Designing a minibinder against Jumonji domain containing 8

An exposed beta strand poses a double chemical problem. Its backbone offers hydrogen bonds that demand precise alignment, while the side chains around it form an uneven, often oily surface that a partner has to fit. This site on Jumonji domain containing 8, from birds of the group Neognathae, presents both.

The target sequence, possibly a single domain of the protein: MEQLNGAVAFGIAGSGSGVPFHWHGPGYSEVIFGRKRWFLYPPDKTPHFHPNETTLAWLHHTYPALPLAERPLECTLRPGEVLYFPDRWWHATLNLDTSVFISTFLG

The starting binder, 79 residues long: DEKEKAKEIIKEDIKIAKSLFFQLVDLVQSENMDEEEFESIADELLKYQPRIARIAKKHGIKLDEPQEKGGLMFHIDFR

The two are predicted to dock like this:
Amino acid sequence: MEQLNGAVAFGIAGSGSGVPFHWHGPGYSEVIFGRKRWFLYPPDKTPHFHPNETTLAWLHHTYPALPLAERPLECTLRPGEVLYFPDRWWHATLNLDTSVFISTFLG
Amino acid sequence: DEKEKAKEIIKEDIKIAKSLFFQLVDLVQSENMDEEEFESIADELLKYQPRIARIAKKHGIKLDEPQEKGGLMFHIDFR
């Protein structure tokens, strides 16, 4: 993750796609077009997920059975909004539409 | 050799994808965005992820840039 310091990533992804739970250094993300749903956990609260499971599959099969204490922080990012992900926070994403997005990694 | 030629093809494909992405950025930020033009550019851009992945896999090339399943992600260094 050190090679992402000061870097900007950009992309487009289709509805239903996303990145499963993972963590890296801090940054912020914005959506220019579409909607992207985020699920987050602090570093000391490891999410319950299957490593090869897509975020969509996790949302349908694992998420509904989570105890209240194991529910993630959630938000849906829309154009004009910025999400800050702190250092080592777990996060997963799910595109609700075809989304055009940019992320900046602060390191 | 064939591996080095494949790397150059991937580099060119990434350059084209970057151009299409910036066209999409300009389009979605424009007044009265043309939805047909957006869909056309987006459809073309999305073809590059499976194309690049297929070429890389065929020739044992490790992609250093992050890839989002069902989409494309490109690293831009603005420094």
């Amino acid at each position: 993750m050190e090679q992402l310091n000061g870097a900007v990533a950009f992309g487009i992804a289709g509805s239903g796609s996303g990145v499963p739970f993972h963590w890296h250094g801090p940054g912020y993300s914005e959506v220019i077009f579409g909607r992207k749903r985020w699920f987050l956990y602090p570093p000391d609260k490891t999410p319950h997920f299957h490593p090869n499971e897509t975020t969509l599959a996790w949302l349908h099969h694992t998420y509904p059975a989570l105890p209240l204490a194991e529910r993630p922080l959630e938000c849906t990012l829309r154009p004009g909004e910025v999400l800050y992900f702190p250092d080592r926070w777990w996060h997963a994403t799910l595109n609700l539409d075809t989304s055009v997005f940019i992320s900046t990694f602060l390191g | 050799d064939e591996k080095e030629k494949a790397k150059e093809i991937i580099k060119e494909d990434i350059k084209i994808a970057k151009s299409l992405f910036f066209q999409l950025v300009d389009l979605v930020q424009s007044e009265n965005m043309d939805e047909e033009e957006f869909e056309s550019i987006a459809d073309e851009l999305l073809k590059y992820q499976p194309r690049i992945a297929r070429i890389a896999k065929k020739h044992g090339i490790k992609l250093d840039e992050p890839q989002e399943k069902g989409g494309l992600m490109f690293h831009i260094d603005f420094r």

All the structures and binding outcomes here come from computation, and none has been measured.

The starting binder lays a short strand alongside the target's, with backbone hydrogen bonds to target Val8, Phe10, Ile12 and Gly14. Two helices cover neighbouring hydrophobic residues, including target Ile32, Phe33 and Val100. Each step edits the best design so far, called the template, and is compared with it. Target residues are always labelled as such, and all others belong to the binder.

1. The thing to know about leucine in place of Glu65, with isoleucine in place of Gly71, is that the pair greatly strengthens the predicted interaction. In the binder's strand, Gly71 only grazes the target, whereas Ile71 rests against target Ala13, Ser17, Gly18 and Phe101. Loop position 65 makes no lasting contact either way. Elsewhere, Phe22 reaches target Phe10 and Phe38 reaches target Thr98, while Glu68 gives up a salt bridge to target Lys36. Newly buried surface at position 71 is a plausible explanation, though the edits are not tested separately. Both enter the template.

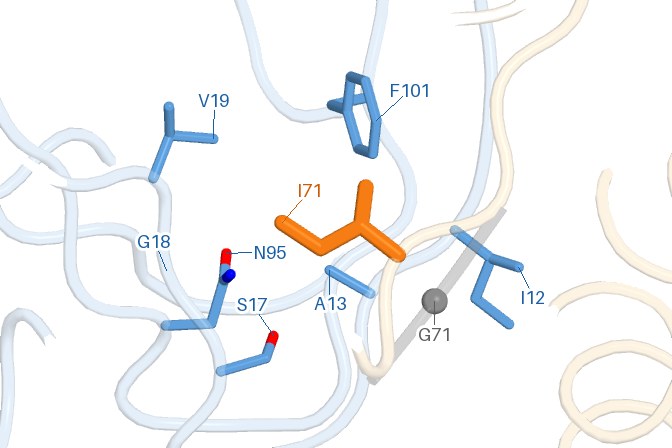
Isoleucine in place of Gly71 near target Ala13, Ser17, Gly18 and Phe101, with the old residue gray, the new one orange and the target's residues blue. Only one of the repeated predictions is pictured each time, with dashes for its possible hydrogen bonds; only those that persist from model to model count as bonds in the text.

2. The outcome of glutamate in place of Ile71 and aspartate in place of Met73 is a large predicted loss of binding. Of the isoleucine's partners, Glu71 keeps only target Ser17. Asp73 still lies against target Phe101, but the binder shifts as a whole. Carboxylates are costly to strip of water, so they probably suit this aromatic patch poorly. The template stays as it is.

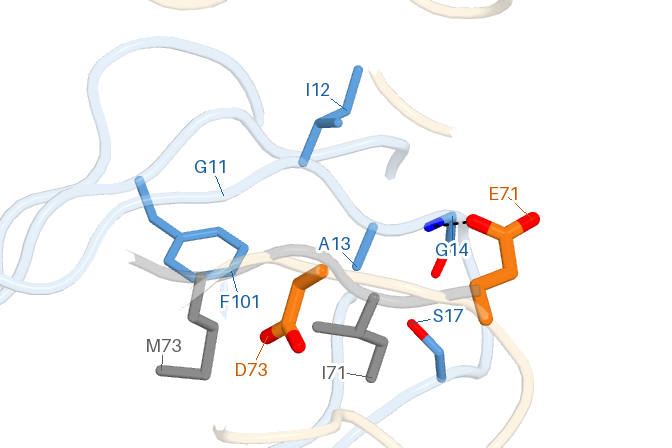
Glutamate in place of Ile71 and aspartate in place of Met73 near target Ser17 and Phe101, with the old binder overlaid on the new pose.

3. Lysine in place of Ile14, with glutamine in place of Met73, is predicted to be highly beneficial relative to the template. Position 14, in the first helix, has no stable target contact before or after, and Gln73 meets target Phe101 as the methionine did. Along the strand, Leu72 gains packing against target Ile12 and Phe78 adds a backbone hydrogen bond to target Gly6, while His75 and Ile76 lose some packing. These small exchanges do not clearly explain so large a gain. Both edits are carried forward.

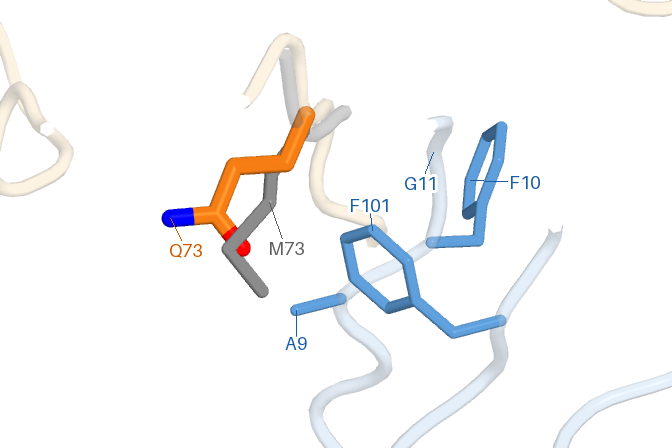
Glutamine in place of Met73, with target Ala9, Phe10, Gly11 and Phe101.

4. Within the first helix, threonine in place of Phe21 and arginine in place of Leu24 strongly disfavor modelled binding. In the template, Phe21 covers target Phe10, Gly11 and Val100, and Leu24 brushes target Ile12 and Val100. The variant cannot be placed reliably, so its contacts are unknown. Removing a ring and adding a charge probably spoils this oily contact, and neither edit is kept.

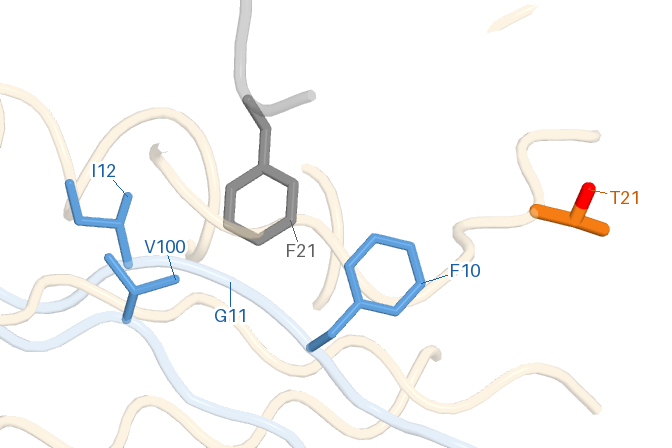
Threonine in place of Phe21, overlaid on the template's pose near target Phe10, Gly11 and Val100.

5. The thing to know about phenylalanine in place of Leu46 and valine in place of Ile76 is that together they weaken the computed interaction. In the second helix, Phe46 keeps the leucine's contacts with target Ile12, Ala13 and Gly14 and adds target Thr98. In the strand, Val76 retains the backbone bond to target Val8 and the contact with target Phe10. The contacts leave the loss unexplained, and the template stands.

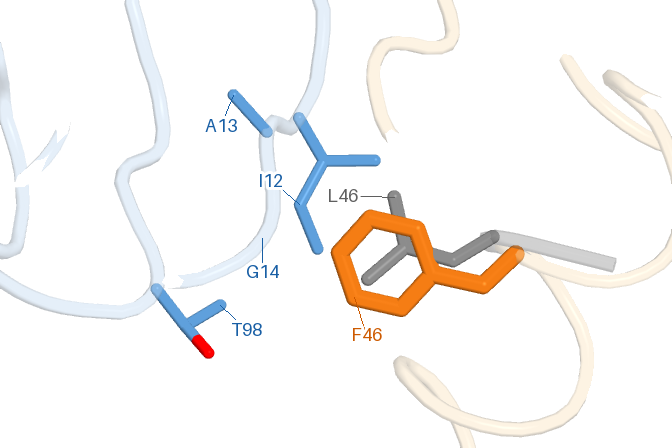
Phenylalanine in place of Leu46, with target Ile12, Ala13, Gly14 and Thr98.

6. The outcome of valine in place of Gly70 and tryptophan in place of Ile76 is a steep fall in predicted binding. The original residues sit near opposite ends of the strand pairing, bonded to target Gly14 and Val8 respectively. No dependable bound structure emerges, and the edits are dropped. The loop may need glycine's flexibility, or tryptophan may be too bulky beside target Phe10.

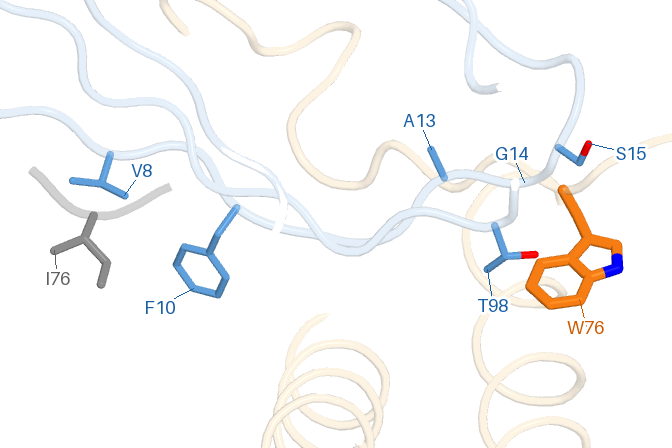
Tryptophan in place of Ile76, overlaid on the template's pose near target Val8 and Phe10.

7. Glutamine in place of Leu46, with valine in place of Gln73, is expected to be very detrimental to binding. The template's Leu46 lies over target Ile12, Ala13 and Gly14, and its Gln73 meets target Phe101, but the variant's placement is uncertain. A polar amide may be a poor cover for target Ile12, although the valine could also be responsible. Neither is retained.

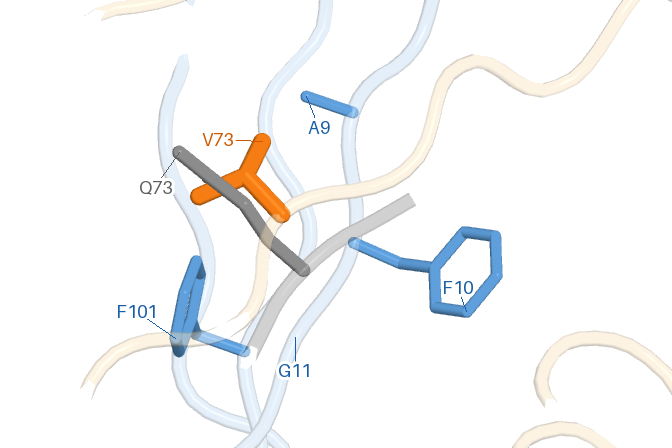
Valine in place of Gln73, with target Ala9, Phe10, Gly11 and Phe101.

8. Within the binding region, tryptophan in place of Phe21 and leucine in place of Gly70 heavily disfavor predicted binding. One edit enlarges the ring against target Phe10 and Val100, and the other adds a side chain where the loop bonds to target Gly14. Crowding is possible at either spot, but there is no trustworthy structure to check. The template is unchanged.

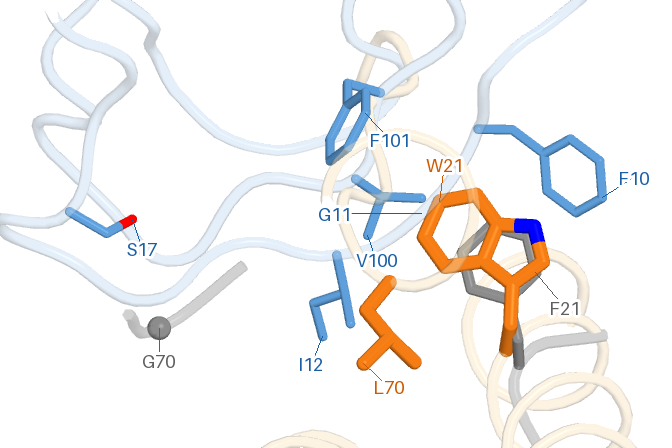
Tryptophan in place of Phe21 and leucine in place of Gly70, overlaid on the template's pose with target Phe10, Ser17, Val100 and Phe101.

9. The thing to know about phenylalanine in place of Ala42 and leucine in place of Ile76 is that they sharply weaken the modelled interaction. Ala42, in the second helix, lightly touches target Ile12 and Thr98, perhaps with no room for a ring. Leucine changes the branching of a side chain that rests on target Phe10. The variant finds no convincing placement, so the cause stays open and the pair is set aside.

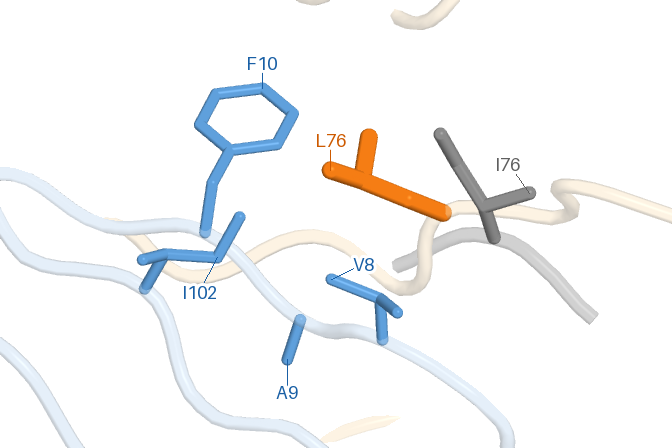
Leucine in place of Ile76, with target Val8, Ala9, Phe10 and Ile102.

10. The outcome of isoleucine in place of both Val28 and Phe38 is a large computed loss of binding. In the first helix, Ile28 keeps target Ile32 and Phe33 and adds target Val100. In the second, Ile38 holds target Phe33 but loses target Thr98. The bond from Phe78 to target Gly6 also disappears. The ring at position 38 may span a gap that isoleucine cannot, and the template keeps both original residues.

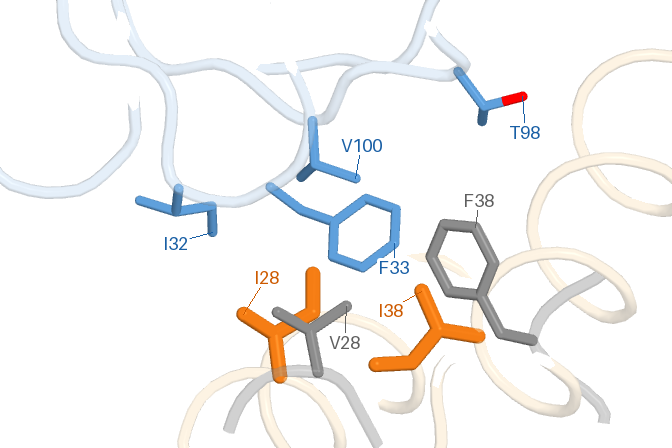
Isoleucine in place of Val28 and Phe38, with target Ile32, Phe33, Thr98 and Val100.

11. Arginine in place of Phe74, with glutamine in place of Arg79, is predicted to be severely detrimental. Phe74 sits mid-strand, engaging target Phe10 through both backbone and side chain, while the terminal Arg79 only skims target Asn5. The variant has no reliable bound arrangement and is discarded. Putting a charge where two rings met seems the likelier cause.

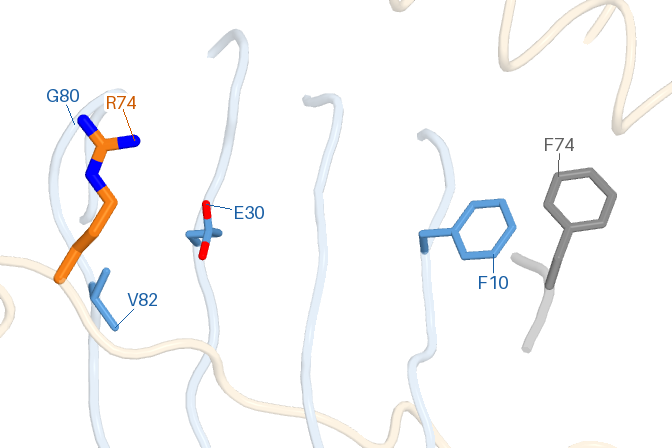
Arginine in place of Phe74, overlaid on the template's pose with target Phe10, Glu30 and Val82.

12. At the interface, valine in place of Ala42 and threonine in place of Ile71 strongly disfavor computed binding. Valine adds bulk near target Ile12 and Thr98, while threonine offers a shorter, more polar side chain where isoleucine met target Ala13 and Phe101. Either could disturb the fit, but the new contacts cannot be established. The template stays.

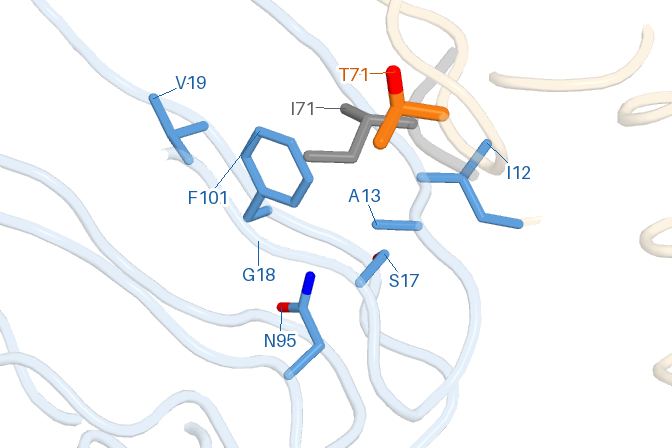
Threonine in place of Ile71, with target Ala13, Ser17, Gly18 and Phe101.

13. The thing to know about isoleucine in place of Val25 and valine in place of Ile76 is that they leave the predicted interaction about the same. In the first helix, Ile25 touches target Ile32 more lightly than the valine did. Val76 keeps its backbone bond to target Val8 but loses its packing against target Phe10. This tolerance hints that Phe46 was the trouble in step 5, though the accompanying edits differ. With no clear gain, neither edit is adopted.

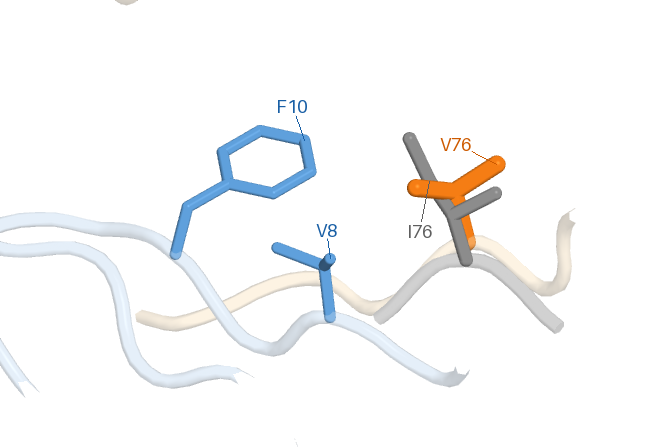
Valine in place of Ile76, with target Val8 and Phe10.

14. The outcome of valine in place of both Phe22 and Phe38 is a major loss of modelled binding. In the first helix, Val22 no longer reaches target Phe10. Val38 keeps target Phe33 but loses target Thr98, and Phe78 again lets go of target Gly6. New contacts elsewhere, including a hydrogen bond from Glu39 to target Thr98, apparently cannot make up for the missing rings. Both phenylalanines remain in the template.

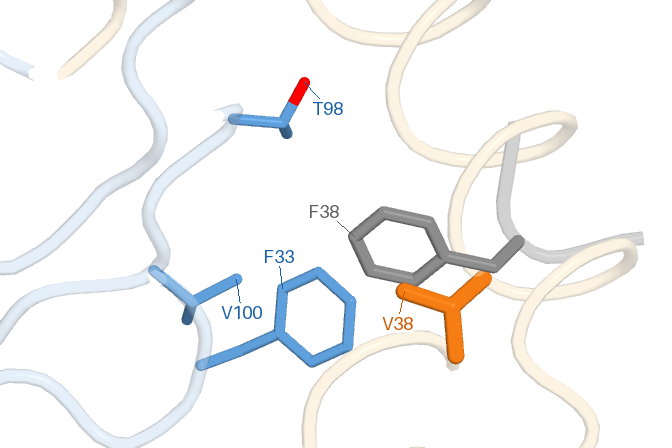
Valine in place of Phe38, with target Phe33, Thr98 and Val100.

15. Leucine in place of both Phe38 and Ile76 is expected to be strongly detrimental relative to the template. Leu38 keeps target Phe33 but trades target Thr98 for target Val100, and Leu76 moves its packing from target Phe10 to target Val8. Phe21 and Phe22 lose contacts too. Both edits preserve hydrophobic character, which suggests that shape also matters. Neither is carried forward.

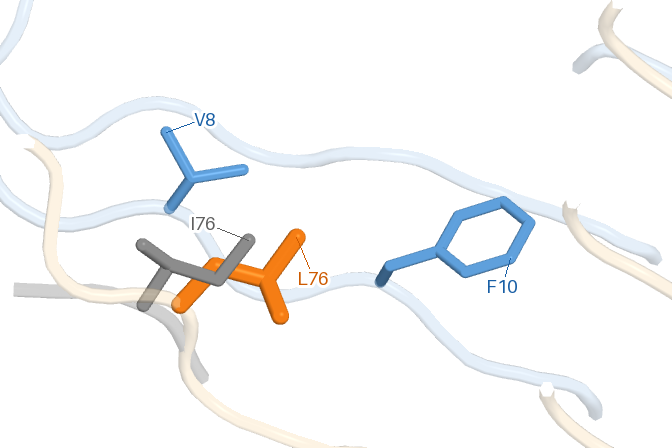
Leucine in place of Ile76, with target Val8 and Phe10.

16. Within the binding region, tyrosine in place of Leu45 and serine in place of Ile71 greatly disfavor predicted binding. In the second helix, Tyr45 still covers target Ile12 and adds a hydrogen bond to the backbone of target Phe10, but Ser71 holds none of the isoleucine's contacts. The binder shifts, losing packing against target Ile32 and Phe33. The added bond seems a poor trade for that buried surface, and the edits are dropped.

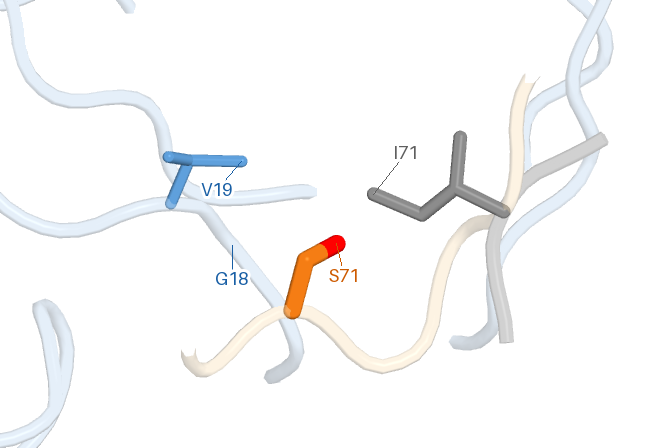
Serine in place of Ile71 near target Gly18 and Val19, with the old binder overlaid on the new pose.

The best design overall is the template from step 3, carrying Lys14, Leu65, Ile71 and Gln73. It is predicted to bind far better than the starting design, and its interface is modelled with confidence.

Its sequence: DEKEKAKEIIKEDKKIAKSLFFQLVDLVQSENMDEEEFESIADELLKYQPRIARIAKKHGIKLDLPQEKGILQFHIDFR

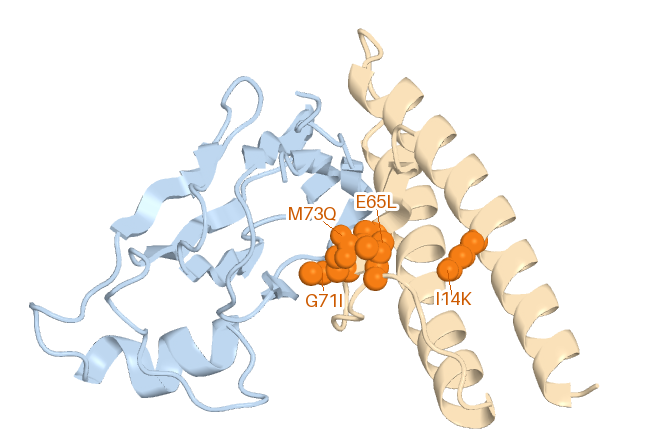
The whole final complex, with the target pale blue, the binder pale orange and the side chains that differ from the start shown as orange spheres.

The predictions favor a binder that pairs with the target's strand through the backbones of Gly70, Leu72, Phe74, Ile76 and Phe78. Facing target Phe101, they favor hydrophobic isoleucine at position 71 and accommodate neutral glutamine at 73. Phenylalanines at 21, 22 and 74 gather around target Phe10, another at 38 spans target Phe33 and Thr98, and leucines at 45 and 46 cover target Ile12. Val25, Val28 and Met33 supply nonpolar cover for the patch formed by target Ile32 and Phe33.

The predictions argue against polar or charged residues at 71, replacing those phenylalanines, and adding bulk at Gly70 or Ala42. Position 76 appears to suit a beta-branched residue, isoleucine or valine. Because every edit comes paired with another, each of these preferences is an inference. Together they point to an aligned backbone surrounded by closely fitted, mostly nonpolar side chains.